Q: What surface does this minibinder cover on its target, a carboxypeptidase regulatory-like domain-containing protein from Planctomycetia?

The target: MMKHQIARVLVLVSIAGTCLSTASCQKTDPNRKETIPVCGEVYVDGQPAAMLQIQCHPVEGMDTQQPTITQAVTDQEGKFQLATYEAGDGAPVGEYKLTFVWQNFSAVAASYSGPDKLKKRYADPGKSPFPLRVEKGKQVDLGRIELSTK

The starting binder: NETEFEGMYMDKNNVEMMVKVLELRGSITEENVLIEIKYHYVRMQFELDEEEYEEYAKRFLEYLKARQ

In silico complex, binder last:
């Protein structure tokens, strides 16, 4: 009954760097910004947090000439790589605040549902204590990010 | 309607961000919508087949036209 939705979730595992051959740039977005790799991992209450969403919020607001969205989702080990255009390509140069949202994912329903398990504690960019500074030529490893449900 | 995007990993926040990006890029065309749909699923760690991307792009474009 929900088999097609479950198959979408399993495709998550196979995303790693697929278009390296000859056809990878045939139809590219001419408005792309350069990105710098950014990685890390997220633990909640001392446990790796899977399927947790990370959002980058530019401190100076969205670039109106070259708008971008940079996000990530943690894997089963709580690891993530930020992405903008391609898997793991990172974030444009700039200053950001990070937010974190952790909803339940139901493989049976093939959907996210229910409230944020972090109770919106880390969802407001205006209150975020998690900076990210991205500089040209300097990839970033944020290390282990420790969050709490308390 | 935001409920039409459940099961596509597109919550209300992602829809509003994509609308803003599409508006800032200039004209909202089938080509630009397809590009932004593909970027969205890359960021959410999904890889879909081309037919699925095209279906979701058509649904999103219909949604954008209905908002006018």
């Amino acid at each position: 009954m929900m088999k097609h939705q479950i198959a979408r979730v399993l495709v998550l595992v196979s995303i790693a760097g697929t278009c390296l051959s000859t056809a990878s740039c045939q139809k590219t977005d001419p408005n792309r910004k350069e990105t710098i790799p950014v990685c890390g991992e997220v633990y909640v209450d001392g446990q790796p947090a899977a399927m947790l969403q990370i959002q980058c919020h530019p401190v100076e607001g969205m670039d109106t000439q070259q708008p971008t969205i940079t996000q990530a989702v943690t894997d089963q080990e709580g690891k993530f790589q930020l992405a903008t255009y391609e898997a793991g390509d990172g974030a444009p140069v700039g200053e950001y605040k990070l937010t974190f949202v952790w909803q339940n994912f139901s493989a049976v329903a093939a959907s996210y549902s229910g409230p944020d398990k972090l109770k919106k504690r880390y969802a407001d960019p205006g209150k975020s204590p998690f900076p990210l500074r991205v500089e040209k030529g300097k990839q970033v490893d944020l290390g282990r990010i420790e969050l709490s449900t308390k | 309607n935001e409920t039409e995007f459940e099961g596509m990993y597109m919550d209300k926040n992602n829809v509003e961000m994509m609308v803003k990006v599409l508006e800032l890029r200039g004209s909202i065309t089938e080509e630009n919508v397809l590009i932004e749909i593909k970027y969205h699923y890359v960021r959410m760690q999904f890889e879909l087949d081309e037919e699925e991307y095209e279906e979701y792009a058509k649904r999103f474009l219909e949604y954008l036209k209905a908002r006018q």

A: It covers strands and neighboring loops. The binder's first helix lies against target Met62, Pro67 and Ile69, while its second runs past target Arg32, Gln71 and Ala83 through Glu86. All structures and binding effects here are computed estimates, untested by experiment.

Q: Each step makes replacements in the current lead, initially the starting binder. What is your verdict on Glu31Gln with Glu47Ala?

A: Neutral; predicted binding is flat. Neither position, in the second helix and following loop respectively, holds a steady target contact before or after. The lead stays.

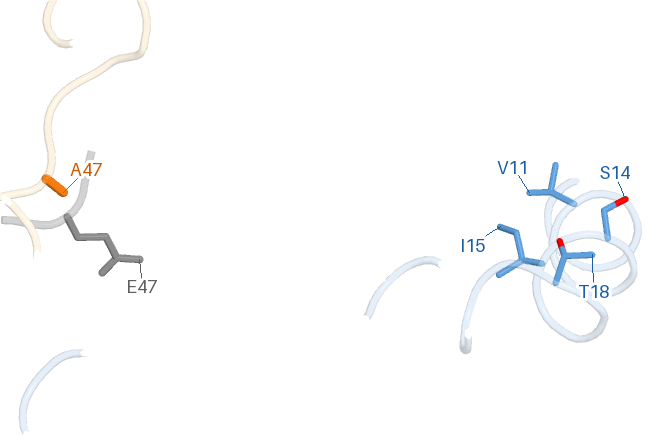
Glu47Ala near target Val11, Ser14, Ile15 and Thr18, with the old side chain gray, the new one orange and target residues blue. Throughout, dashed lines are the polar contacts of just the one model drawn; the text follows the consensus of the predictions, so the two can differ.

Q: Does Glu47Met with Tyr56Phe outperform the current lead?

A: No, it is predicted to underperform badly, with no reliable placement on the target. Neither the loop glutamate nor the third-helix tyrosine has a steady contact to lose, so contacts don't explain this.

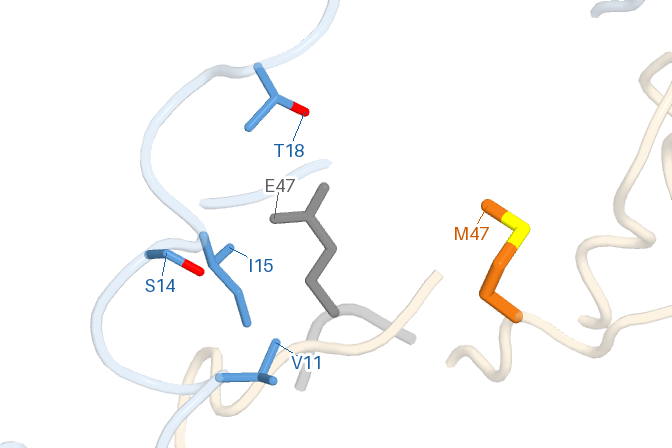
Glu47Met, overlaid on the earlier pose, near target Val11, Ser14, Ile15 and Thr18.

Q: Is Gly7Gln with Met18Phe bad news for binding?

A: Yes, modeled binding falls. Loop position 7 trades a glancing contact with target Ala110 for others with Tyr112 and Ser113. In the first helix, Phe18 presses on target Ile69, which methionine only brushes. The binder shifts, gaining contacts at target Ala110 but separating its Tyr9 from target Phe105.

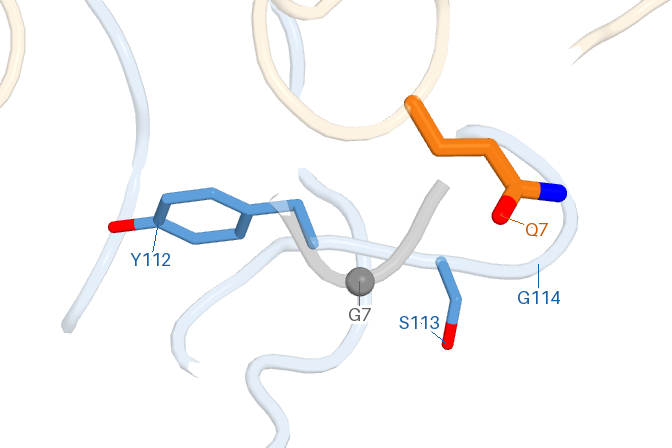
Gly7Gln near target Tyr112, Ser113 and Gly114, with the old binder overlaid on the new pose.

Q: What is your verdict on Glu31Gly with Met44Leu?

A: Strongly unfavorable; predicted binding drops and the pose becomes uncertain. In the lead, binder Met44 rests against target Gln53 and Val73, while Glu31 makes no lasting contact. Branched leucine may fit poorly, or glycine may loosen the second helix.

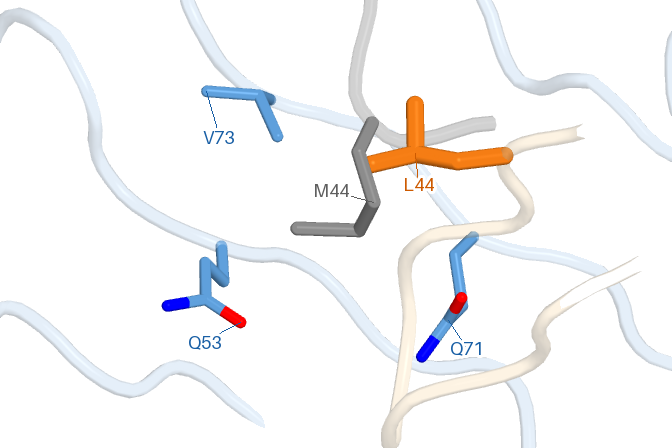
Met44Leu, overlaid on the earlier pose, near target Gln53, Gln71 and Val73.

Q: Does Lys20Leu with Tyr39Trp outperform the current lead?

A: No, predicted performance is on par, so the lead stays. Leucine keeps lysine's contact with target Met62. Tryptophan gives up tyrosine's hydrogen bonds to target Asp29 and Arg32 and its contact with Tyr85. The binder shifts, and a new hydrogen bond from its His40 to target Gln71 may help compensate.

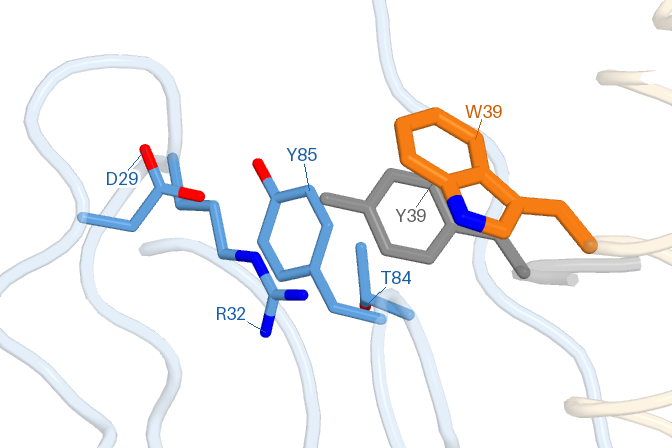
Tyr39Trp near target Asp29, Arg32, Thr84 and Tyr85.

Q: Is Arg43Leu with Met44His bad news?

A: Yes, very bad in the prediction, which finds no dependable pose. The lead's Arg43, in the second helix, lies across target Ile69, Thr70, Gln71, Ala83 and Thr84, hydrogen-bonding to Thr84's backbone. Leucine cannot make that bond, and histidine puts a polar ring where methionine meets target Val73. Either could matter.

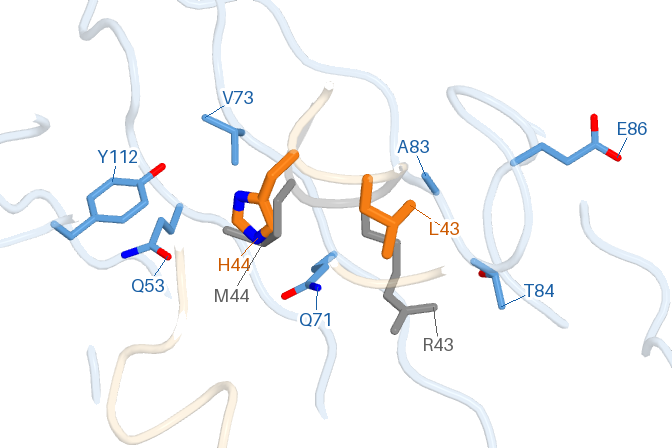
Arg43Leu and Met44His with target Gln53, Gln71, Val73, Ala83, Thr84, Glu86 and Tyr112.

Q: What is your verdict on Glu6Lys with Met8Phe?

A: Favorable; predicted binding rises, and this becomes the current lead. Neither the loop nor the strand position steadily touches the target before or after, so the effect seems indirect. As the binder shifts, its Tyr9 leaves target Phe105, its Phe46 meets target Ala110, and its Met44 gains side-chain contact and a backbone hydrogen bond with target Tyr112.

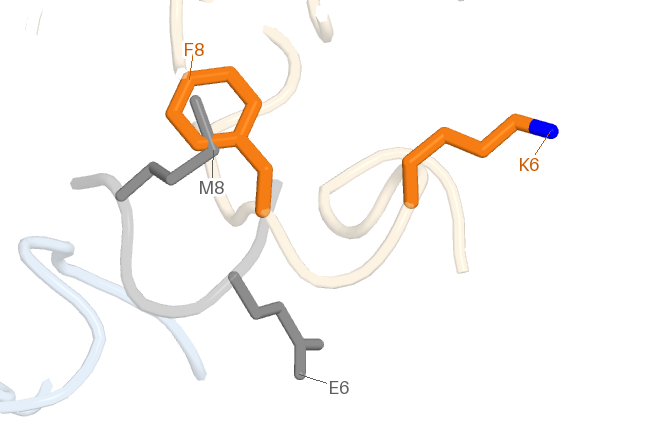
Glu6Lys and Met8Phe, with the old binder overlaid on the new pose and no target residue close enough to draw.

Q: Does Val42Ile with Arg43Lys outperform this lead?

A: No, it is predicted to fall far short. Valine rests against target Glu86, whereas isoleucine only grazes that loop. Lysine keeps the charge and bonds to target Ile69's backbone, but loses arginine's hydrogen bonds to Gln71 and Thr84, suggesting that charge alone is insufficient. The shifted binder's Met44 also leaves target Tyr112.

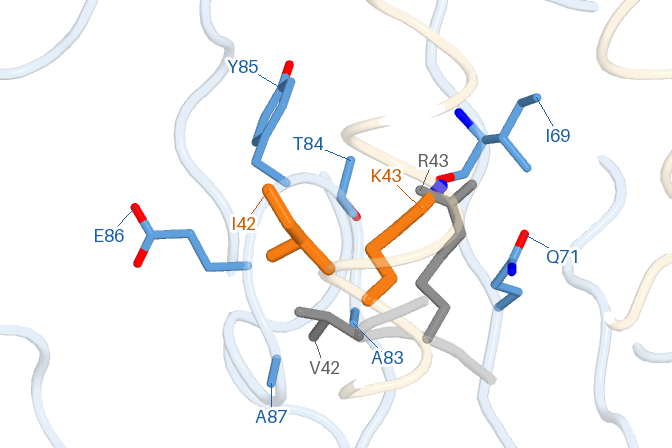
Arg43Lys and Val42Ile with target Ile69, Gln71 and Ala83 through Ala87.

Q: Is Met18Phe with Ile35Val bad news?

A: Yes, modeled binding falls steeply. Phenylalanine again presses on target Ile69, while the shorter valine in the second helix loses target Asp29. The pose moves, parting binder Met44 from target Tyr112 and loosening binder Tyr39 against target Arg32. The bulky ring may contribute, though it never appears alone.

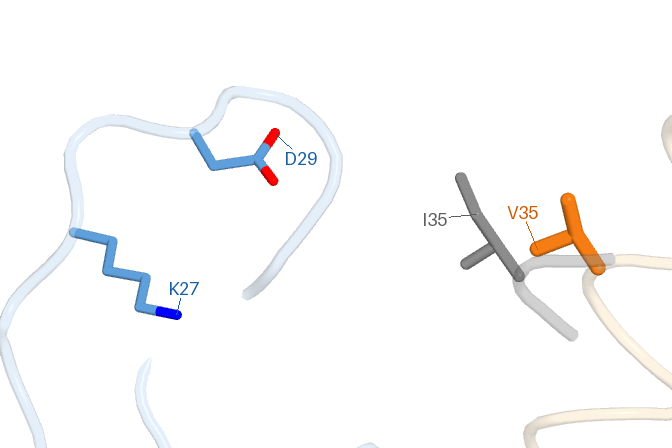
Ile35Val near target Lys27 and Asp29.

Q: What is your verdict on Arg43His with Phe46Trp?

A: Strongly unfavorable; the prediction no longer settles on a pose. Histidine lacks arginine's reach, and tryptophan may crowd the spot where the binder's loop residue Phe46 nestles against target Phe105, Ala110, Ser111 and Tyr112.

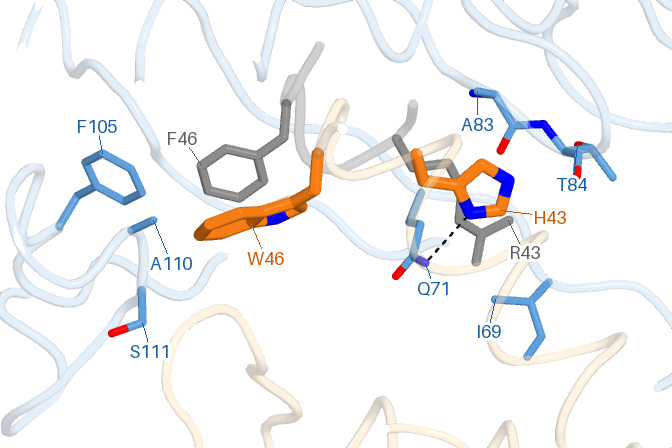
Arg43His and Phe46Trp with target Ile69, Gln71, Ala83, Thr84, Phe105, Ala110 and Ser111.

Q: Does Met17Phe with Leu24Ser outperform the current lead?

A: No, it underperforms in the model. Phe17 keeps target Ile69 but swaps Gln55 for Met62. Small, polar Ser24 keeps target Pro67 but loses leucine's contacts with Met62 and Thr64, probably weakening the first helix's nonpolar grip. Binder Met44's bond to target Tyr112 also disappears as the pose shifts.

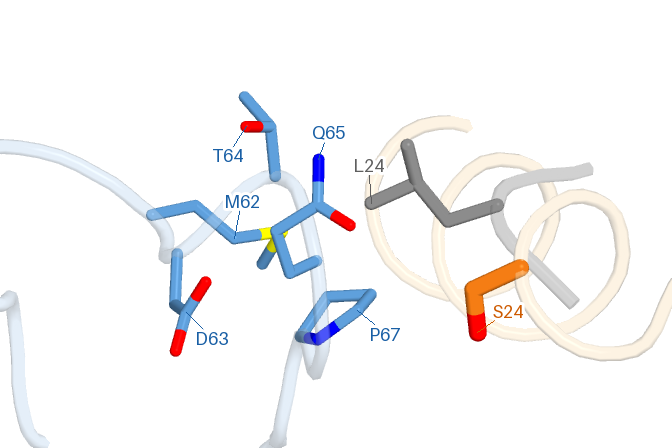
Leu24Ser near target Met62, Asp63, Thr64, Gln65 and Pro67.

Q: Is Met18Ile with His40Tyr bad news?

A: No, it is good news for predicted binding, and it becomes the current lead. Isoleucine brushes target Ile69 just as methionine does. Tyr40, in the second helix, grazes target Gln71, where histidine has no steady contact. Binder Arg43 loses target Thr70, and binder Gln45 loses a hydrogen bond to target Val73, so contacts hardly explain the gain.

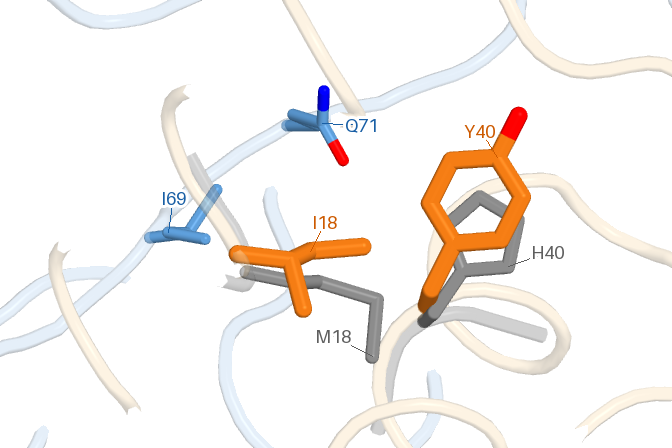
Met18Ile and His40Tyr near target Ile69 and Gln71.

Q: What is your verdict on Tyr39His with Gln45Gly?

A: Neutral; expected binding is level, and the lead stays. Histidine keeps target Tyr85 but loses Arg32, hydrogen bond included. Glycine removes the binder loop's contact with target Val73. These contacts appear dispensable here.

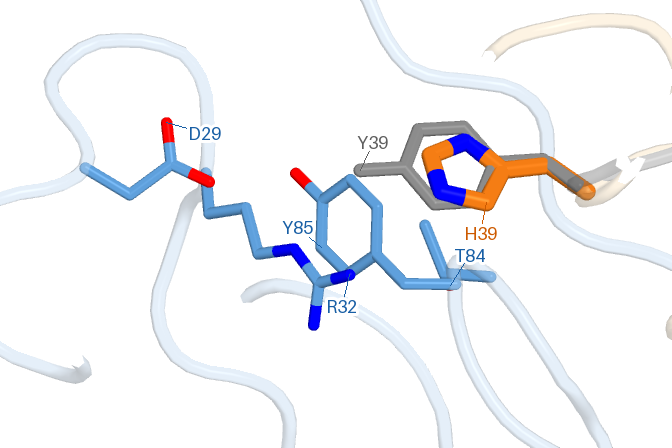
Tyr39His near target Asp29, Arg32, Thr84 and Tyr85.

Q: Does Tyr39Phe with Tyr40His outperform the current lead?

A: No, it is predicted to underperform. Phe39 still lies against target Arg32 and Tyr85 but cannot hydrogen-bond, His40 loses the light touch on target Gln71, and binder Glu2 leaves target Ser113 and Gly114. Since other variants tolerate losing the Arg32 bond, the reversal at position 40 is a plausible, unproven cause.

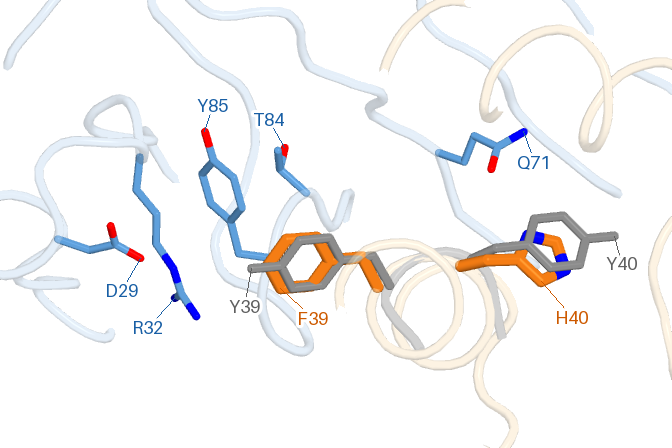
Tyr39Phe and Tyr40His near target Asp29, Arg32, Gln71, Thr84 and Tyr85.

Q: Is Tyr9Lys with Gln45Arg bad news?

A: Yes, predicted binding drops sharply, leaving no trustworthy pose. In the lead, the strand residue Tyr9 touches target Ala109, and Gln45 touches target Val73. Both replacements put long, charged side chains beside nonpolar groups, which may be costly.

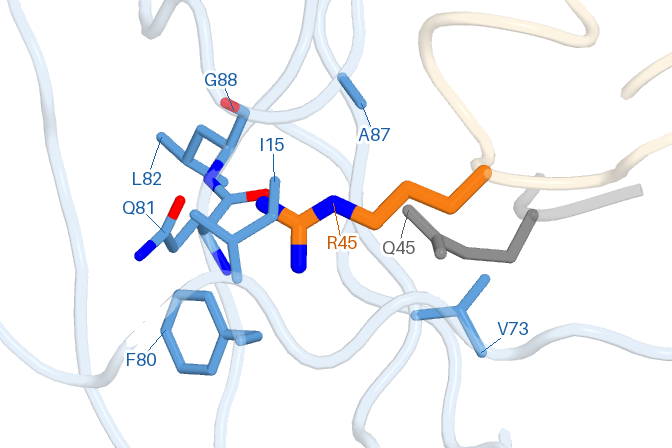
Gln45Arg, overlaid on the earlier pose, near target Ile15, Val73, Phe80, Gln81, Leu82 and Ala87.

Q: What is your verdict on Glu51Lys with Glu52Asp?

A: Neutral; modeled binding holds, and the lead stays. In the third helix, position 51 has no steady contact either way. The shorter Asp52 loses glutamate's salt bridge to target Arg8, which apparently contributes little.

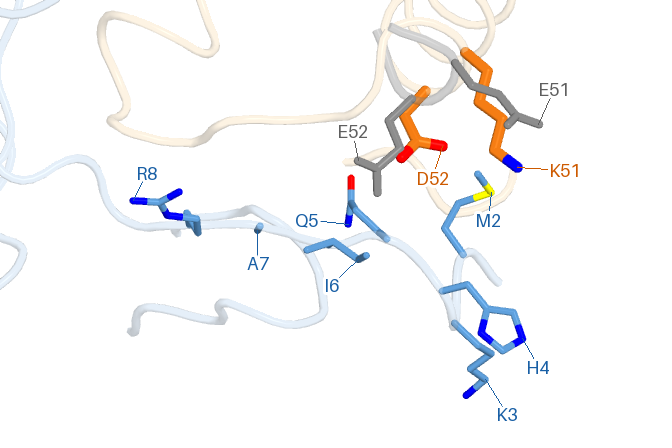
Glu52Asp and Glu51Lys near target Met2 through Arg8.

Q: Does Arg25Met with Arg43Asp outperform the current lead?

A: No, it is predicted to do far worse, without a credible pose. Arg25, in the first helix, only skims target Asn31 and Pro67. The likelier cause is short, negative aspartate, which cannot reproduce Arg43's hydrogen bonds to target Gln71 and Thr84's backbone.

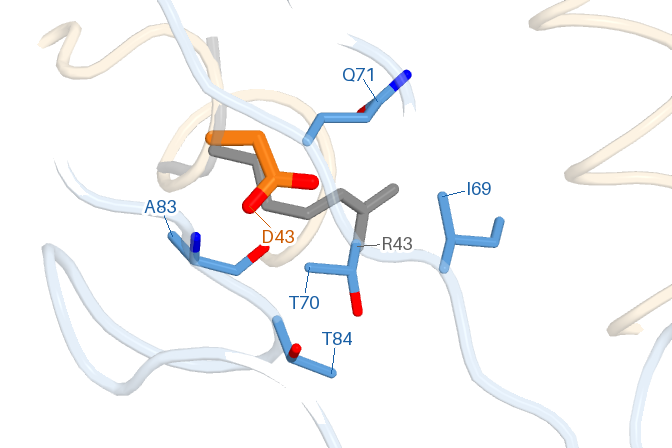
Arg43Asp, overlaid on the earlier pose, near target Ile69, Thr70, Gln71, Ala83 and Thr84.

Q: Which design comes out best overall?

A: The one carrying Glu6Lys, Met8Phe, Met18Ile and His40Tyr. It is predicted to bind far better than the start, with a confidently modeled interface.

Its sequence: NETEFKGFYMDKNNVEMIVKVLELRGSITEENVLIEIKYYYVRMQFELDEEEYEEYAKRFLEYLKARQ

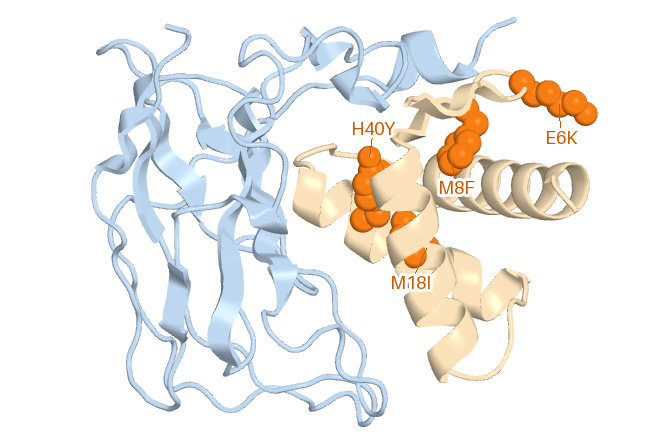
The final complex, with the target pale blue, the binder pale orange and side chains that differ from the start as orange spheres.

Q: What does this target want from a binder?

A: The predictions favor a long, hydrogen-bonding arginine at binder position 43, reaching target Gln71 and Thr84. Every variant replacing it fares far worse, although each carries a second replacement. Nearby, they favor flexible Met44 and aromatic Phe46 against target Tyr112 and its neighbors. Along the first helix, nonpolar Met17, Val21 and Leu24 cover target Met62, Pro67 and Ile69.

Lys6 with Phe8, and Ile18 with Tyr40, are favored as pairs despite little direct contact. Binder positions 20, 39, 51 and 52 tolerate some change. With the same caution about paired replacements, the predictions argue against phenylalanine at 18, serine at 24, tryptophan at 46, positive charges at 9 and 45 together, and changes that pull binder Met44 away from target Tyr112.